The starting design is a 94-residue helical minibinder that rests its third and fourth helices against the target, a Longimicrobium transcriptional regulator with an XRE-family HTH domain. All structures and outcomes here are computed predictions about the interface, not measurements.

Target sequence: MEDALSKEEQDLQALVRDIVDASGISQAQLARDAGLSYAALHAWITGIRSPRPGSLVQLADGLESRSEALRQLAAQLRRAAERT

Starting design: SPEAEEAKELIKEKSPEEIAKALREAYEELLEENGGDEDNDDIEAIRDIVEHIARSGNTRAEALQFVDILAEDEGPHSKQFLDLLLDAVRVAAQ

On binder helix 3, Asp41, Glu44 and Asp48 face target Arg49 and Arg52, while Ala45, Ile49 and His52 cover a nonpolar patch formed by target Ala39, Ala40, Ala43 and Ile48. Helix 4 and the following loop lie around target Tyr38. Below, residues belong to the binder unless marked as the target's.

## Mutant 1

Problem: What follows from changing phenylalanine 66 to valine and aspartate 73 to alanine?

Solution: The calculation strongly disfavors the pair. Phe66 only grazes target Ala39, but loop residue Asp73 hydrogen-bonds to the backbone of target Tyr38 and Ala39. The mutant has no reliable placement. Losing the carboxylate is a plausible cause, though neither mutation is isolated.

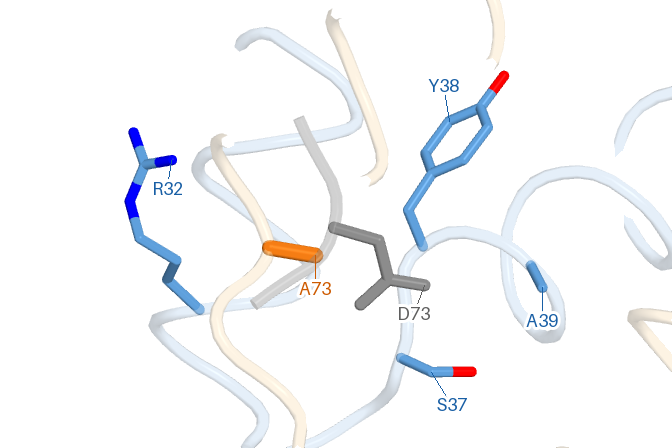
Aspartate 73 to alanine, with the old side chain gray, the new one orange, and target Arg32, Ser37, Tyr38 and Ala39 blue. Dashes in these pictures mark polar contacts in a single prediction; the text counts only contacts that most of the models share.

## Mutant 2

Problem: How does glutamate 44 to tryptophan fare alongside aspartate 73 to alanine?

Solution: It is heavily disfavored. Tryptophan cannot reproduce the salt bridge from Glu44 to target Arg49, and alanine again removes the hydrogen-bonding side chain at 73. Either loss may matter, and the new contacts are uncertain.

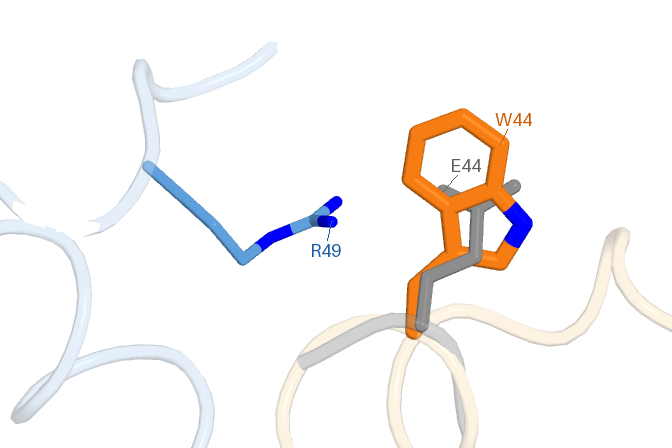
Glutamate 44 to tryptophan near target Arg49, overlaid on the earlier pose.

## Mutant 3

Problem: What about isoleucine 49 to alanine with histidine 52 to tyrosine?

Solution: This mutant is disfavored by a wide margin. Ile49 lies against target Ala39, Ala43 and Ile48, the last of which also meets His52. Alanine probably leaves this hydrophobic patch poorly covered, but the tyrosine may contribute, and no dependable complex emerges.

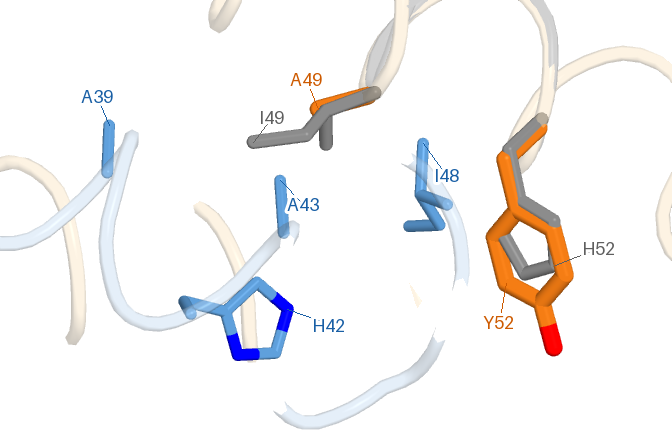
Isoleucine 49 to alanine and histidine 52 to tyrosine, overlaid on the earlier pose beside target Ala39, Ala43 and Ile48.

## Mutant 4

Problem: What is the effect of aspartate 41 to tryptophan plus phenylalanine 66 to tryptophan?

Solution: The pair is strongly disfavored. Asp41 forms a salt bridge with target Arg52, and Phe66 brushes target Ala39. Lost charge or added bulk could explain why the mutant cannot be placed with confidence.

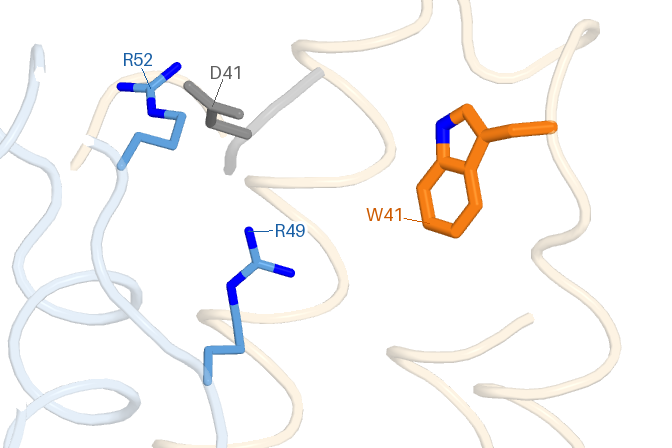
Aspartate 41 to tryptophan, overlaid on the earlier pose near target Arg49 and Arg52.

## Mutant 5

Problem: What does glutamate 44 to glycine do alone?

Solution: The calculation disfavors it. Glycine removes the helix 3 side chain that pairs with target Arg49, and the binding geometry becomes uncertain. In this particular sequence, nothing appears to make up for the loss.

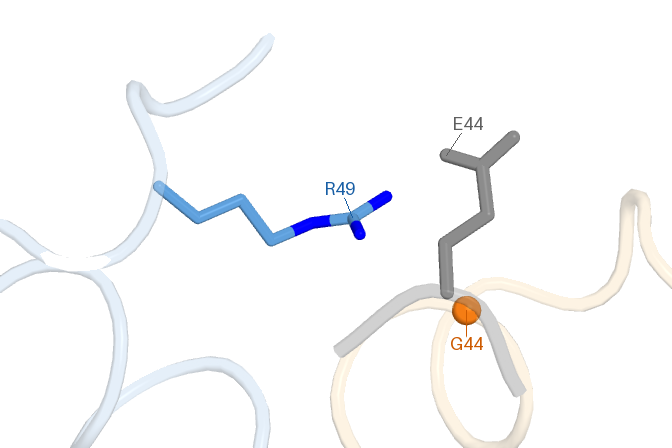
Glutamate 44 to glycine beside target Arg49.

## Mutant 6

Problem: How do alanine 45 to valine and isoleucine 69 to leucine fare?

Solution: Together they are disfavored. Ala45 sits against target Ala40, and Ile69, on helix 4, against target Tyr38 and His42. Both replacements remain nonpolar, which suggests that shape matters, although there is no trustworthy pose to show where.

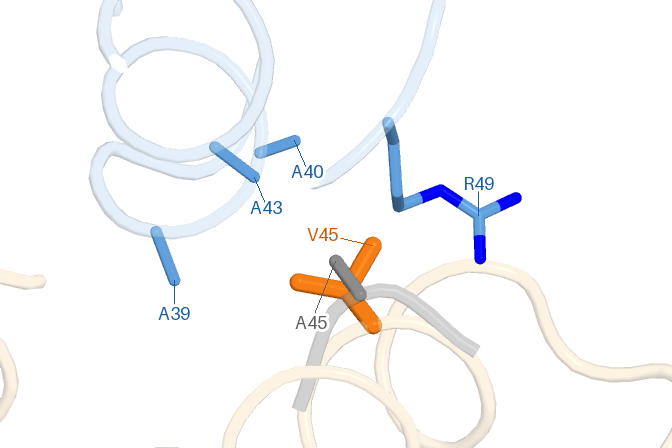
Alanine 45 to valine near target Ala39, Ala40, Ala43 and Arg49.

## Mutant 7

Problem: What comes of isoleucine 69 to lysine with glutamate 74 to glycine?

Solution: The calculation heavily disfavors them. Lysine brings a charge to the position facing the rings of target Tyr38 and His42, while glycine removes the loop side chain that meets target Arg32. Either could account for the unresolved placement.

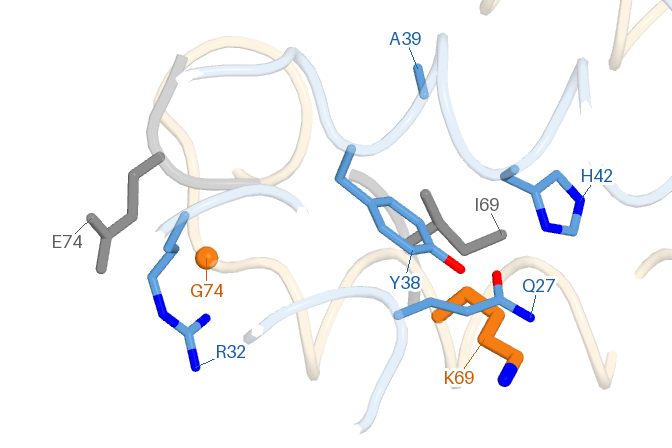
Isoleucine 69 to lysine and glutamate 74 to glycine, with target Arg32, Tyr38 and His42.

## Mutant 8

Problem: What about aspartate 41 to glutamate with glutamine 65 to histidine?

Solution: The calculation favors this mutant, which becomes the best design so far. Glu41 keeps the packing and salt bridge with target Arg52, and His65, on helix 4, skims target His42 as glutamine does. The longer acid may reach more comfortably, but the unchanged contacts do not explain the gain.

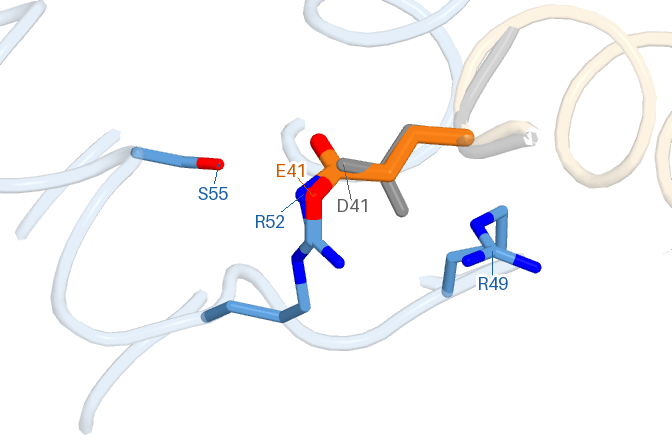
Aspartate 41 to glutamate near target Arg49, Arg52 and Ser55.

## Mutant 9

Problem: With Glu41 and His65 in place, what do alanine 45 to isoleucine and aspartate 48 to serine do?

Solution: They are strongly disfavored. Isoleucine may crowd target Ala40 where alanine fits, and serine cannot keep the salt bridge from Asp48 to target Arg49. The modelled complex is too uncertain to separate these explanations.

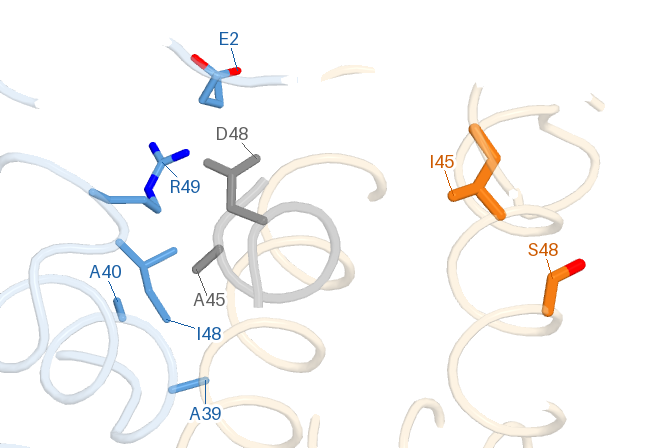
Alanine 45 to isoleucine and aspartate 48 to serine, overlaid on the earlier pose near target Ala40, Ile48 and Arg49.

## Mutant 10

Problem: How does the best design so far respond to proline 2 to threonine with glutamate 44 to glycine?

Solution: The result is strongly favored, and both mutations carry forward. Position 44 trades its salt bridge with target Arg49 for a backbone hydrogen bond to that residue. Glu41 now pairs with target Arg49 too and hydrogen-bonds to target Trp44, while Asp39 gains a backbone hydrogen bond to target Arg52.

Why does this differ from mutant 5? Perhaps glutamate at 41 can take over the vacated arginine where the shorter aspartate cannot. Position 2 makes no lasting target contact before or after, but a contribution from threonine cannot be excluded.

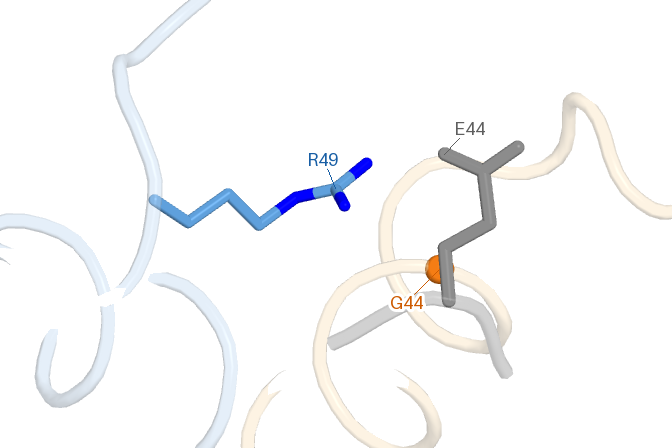
Glutamate 44 to glycine with target Arg49.

## Mutant 11

Problem: What follows from aspartate 42 to threonine and glutamate 72 to phenylalanine?

Solution: The calculation disfavors them by a large margin. Thr42 still touches target Ser37 but loses the hydrogen bond to it. Phe72 keeps target Tyr38 and loses target Ala28, while Ile69 gains contact with target Ala39. The missing hydrogen bond is a plausible cost, though the aromatic ring may also fit poorly.

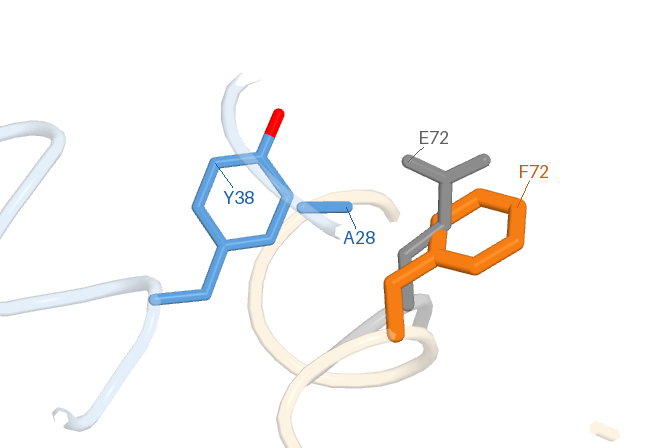
Glutamate 72 to phenylalanine beside target Ala28 and Tyr38.

## Mutant 12

Problem: What does aspartate 83 to glycine do?

Solution: It is favored and joins the best design so far. This helix 5 position has no persistent contact with the target as either residue, so the contacts offer no explanation.

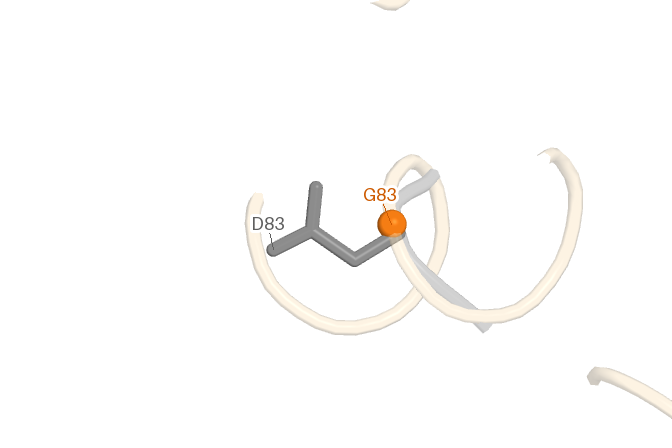
Aspartate 83 to glycine, with no target residue close enough to draw.

## Mutant 13

Problem: How does glutamate 72 to glutamine fare?

Solution: The calculation is essentially indifferent, and Glu72 stays. Glutamine still lies against target Tyr38 but loses target Ala28, suggesting that neither the lost contact nor the negative charge matters much here.

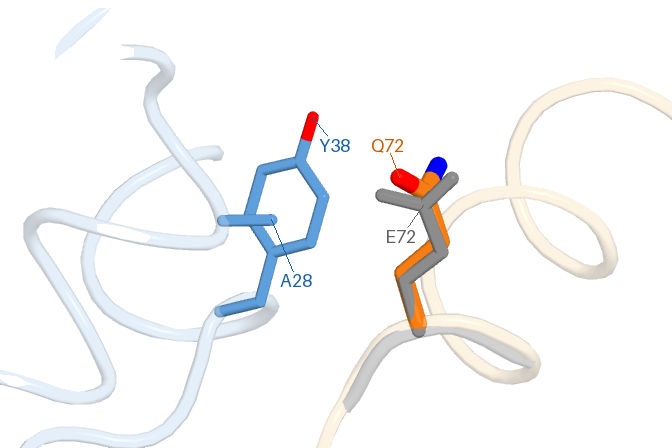
Glutamate 72 to glutamine beside target Ala28 and Tyr38.

## Mutant 14

Problem: What comes of glutamate 41 to phenylalanine with glutamate 74 to aspartate?

Solution: The pair is heavily disfavored. Phe41 touches target Ala40, Arg49 and Arg52, but gives up the salt bridges and the hydrogen bond to target Trp44. Asp39 also loses its bond to target Arg52. These polar losses seem to outweigh a new salt bridge from Asp74 to target Arg32 and new packing of Ala45 against target Arg49.

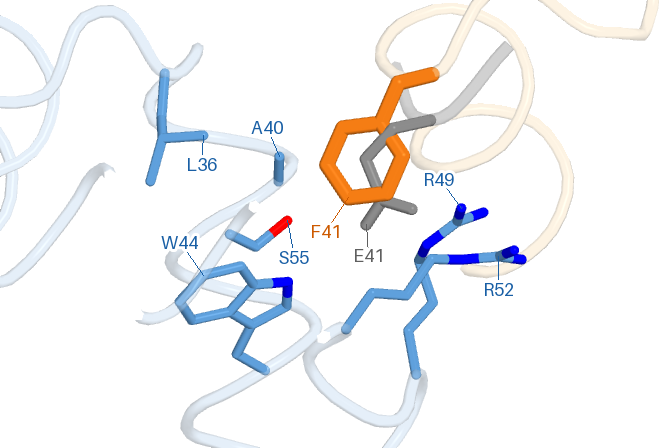
Glutamate 41 to phenylalanine among target Ala40, Trp44, Arg49 and Arg52.

## Mutant 15

Problem: What is the effect of serine 78 to tryptophan?

Solution: The calculation strongly disfavors it. Ser78, on helix 5, lightly touches target Ser37 and Ala39. The mutant finds no convincing placement, probably because the large indole ring lacks room.

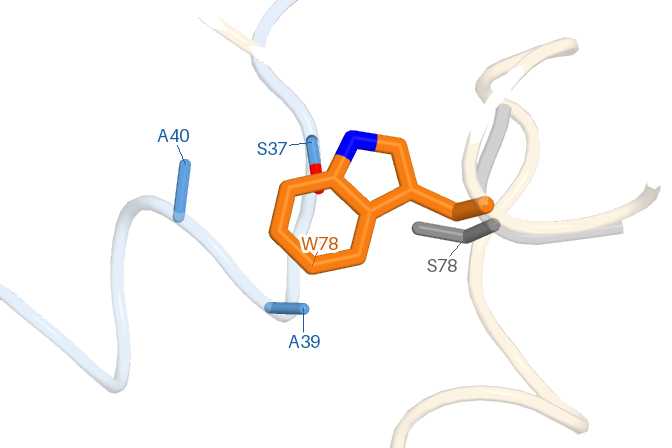
Serine 78 to tryptophan near target Ser37, Ala39 and Ala40.

## Mutant 16

Problem: What about aspartate 73 to serine with glycine 75 to asparagine?

Solution: These loop mutations are sharply disfavored. Ser73 merely brushes target Tyr38, without aspartate's hydrogen bonds to the target backbone, and Asp39 loses its bond to target Arg52. Asn75 adds contact with target Ser37. Together with mutants 1 and 2, this points to Asp73 as an anchor, though it is never changed alone.

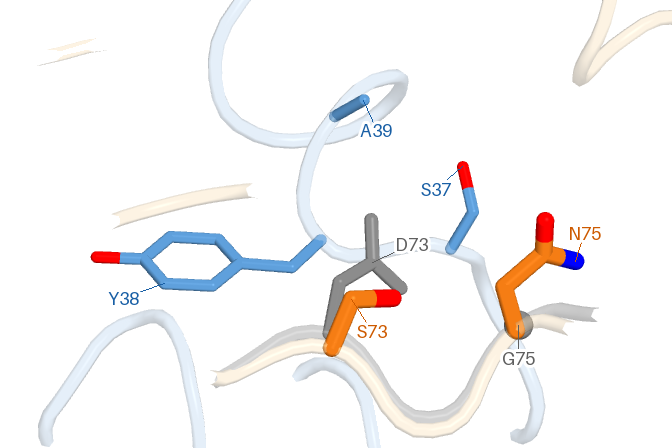
Aspartate 73 to serine and glycine 75 to asparagine, with target Ser37, Tyr38 and Ala39.

## Mutant 17

Problem: How do asparagine 40 to methionine and phenylalanine 66 to glycine fare?

Solution: They are strongly disfavored. Loop residue Asn40 only skims target Arg52, as Phe66 does target Ala39, so contacts say little about why the pose becomes unreliable. Replacing a large hydrophobic residue with flexible glycine may destabilize helix 4.

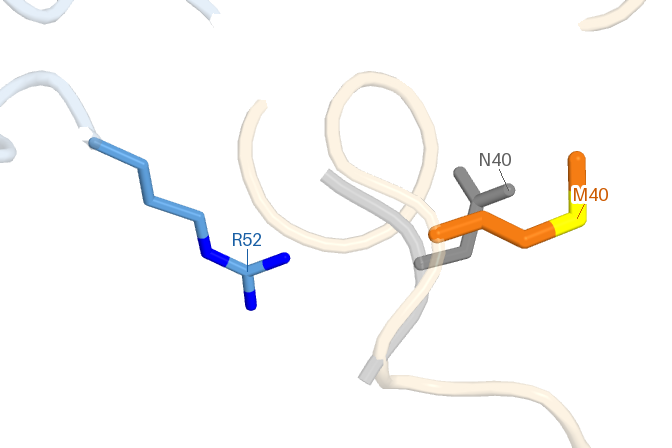
Asparagine 40 to methionine near target Arg52.

## Mutant 18

Problem: What follows from aspartate 48 to glutamate with histidine 52 to phenylalanine?

Solution: The calculation disfavors the combination. Glu48 retains the salt bridge with target Arg49, and Phe52 rests on target Ile48 as histidine does. The preserved contacts leave the decline unexplained.

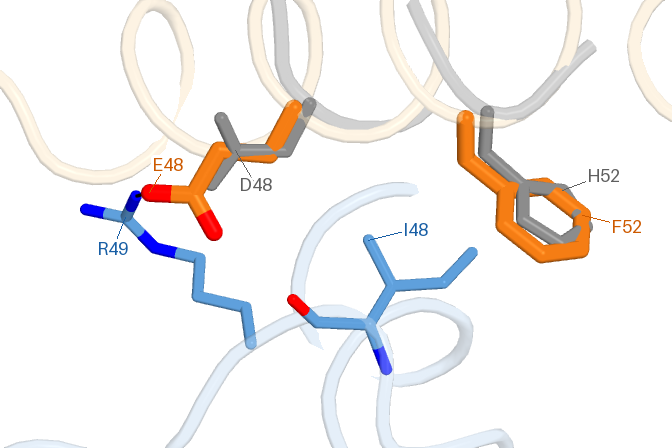
Aspartate 48 to glutamate and histidine 52 to phenylalanine, with target Ile48 and Arg49.

## What the target wants

The best design overall is mutant 12, strongly favored over the start and with a confidently predicted interface. It combines proline 2 to threonine, aspartate 41 to glutamate, glutamate 44 to glycine, glutamine 65 to histidine and aspartate 83 to glycine.

Final design: STEAEEAKELIKEKSPEEIAKALREAYEELLEENGGDEDNEDIGAIRDIVEHIARSGNTRAEALHFVDILAEDEGPHSKQFLGLLLDAVRVAAQ

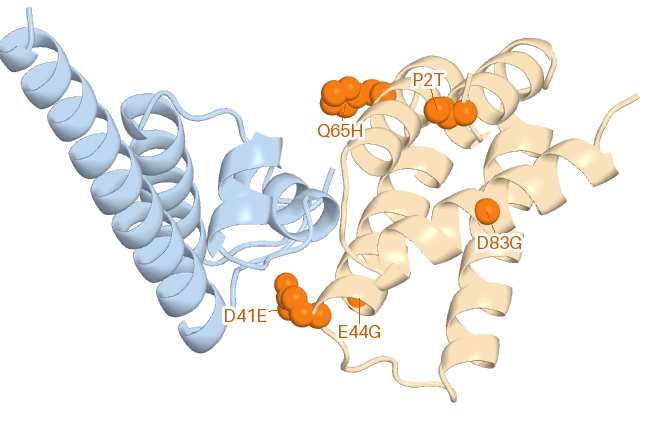
The final complex, with the target pale blue, the binder pale orange and side chains that differ from the start as orange spheres.

The predictions favor acids on helix 3 facing target Arg49 and Arg52: glutamate at 41, which also reaches target Trp44, and aspartate at 48. Glycine at 44 is favored in the company of Glu41, His65 and Thr2, but not alone. They also favor keeping the hydrogen bonds from Asp42 to target Ser37 and from Asp73 to the backbone of target Tyr38 and Ala39.

For packing, the favored designs keep small Ala45 against target Ala40, Ile49 and His52 around target Ile48, and Ile69 against target Tyr38 and His42. Position 72 accepts glutamate or glutamine. The predictions argue against bulk at 78 and, less certainly because the mutations come in pairs, against aromatics at 41, larger residues at 45, a charge at 69, and trimming Ile49, Phe66 or Asp73.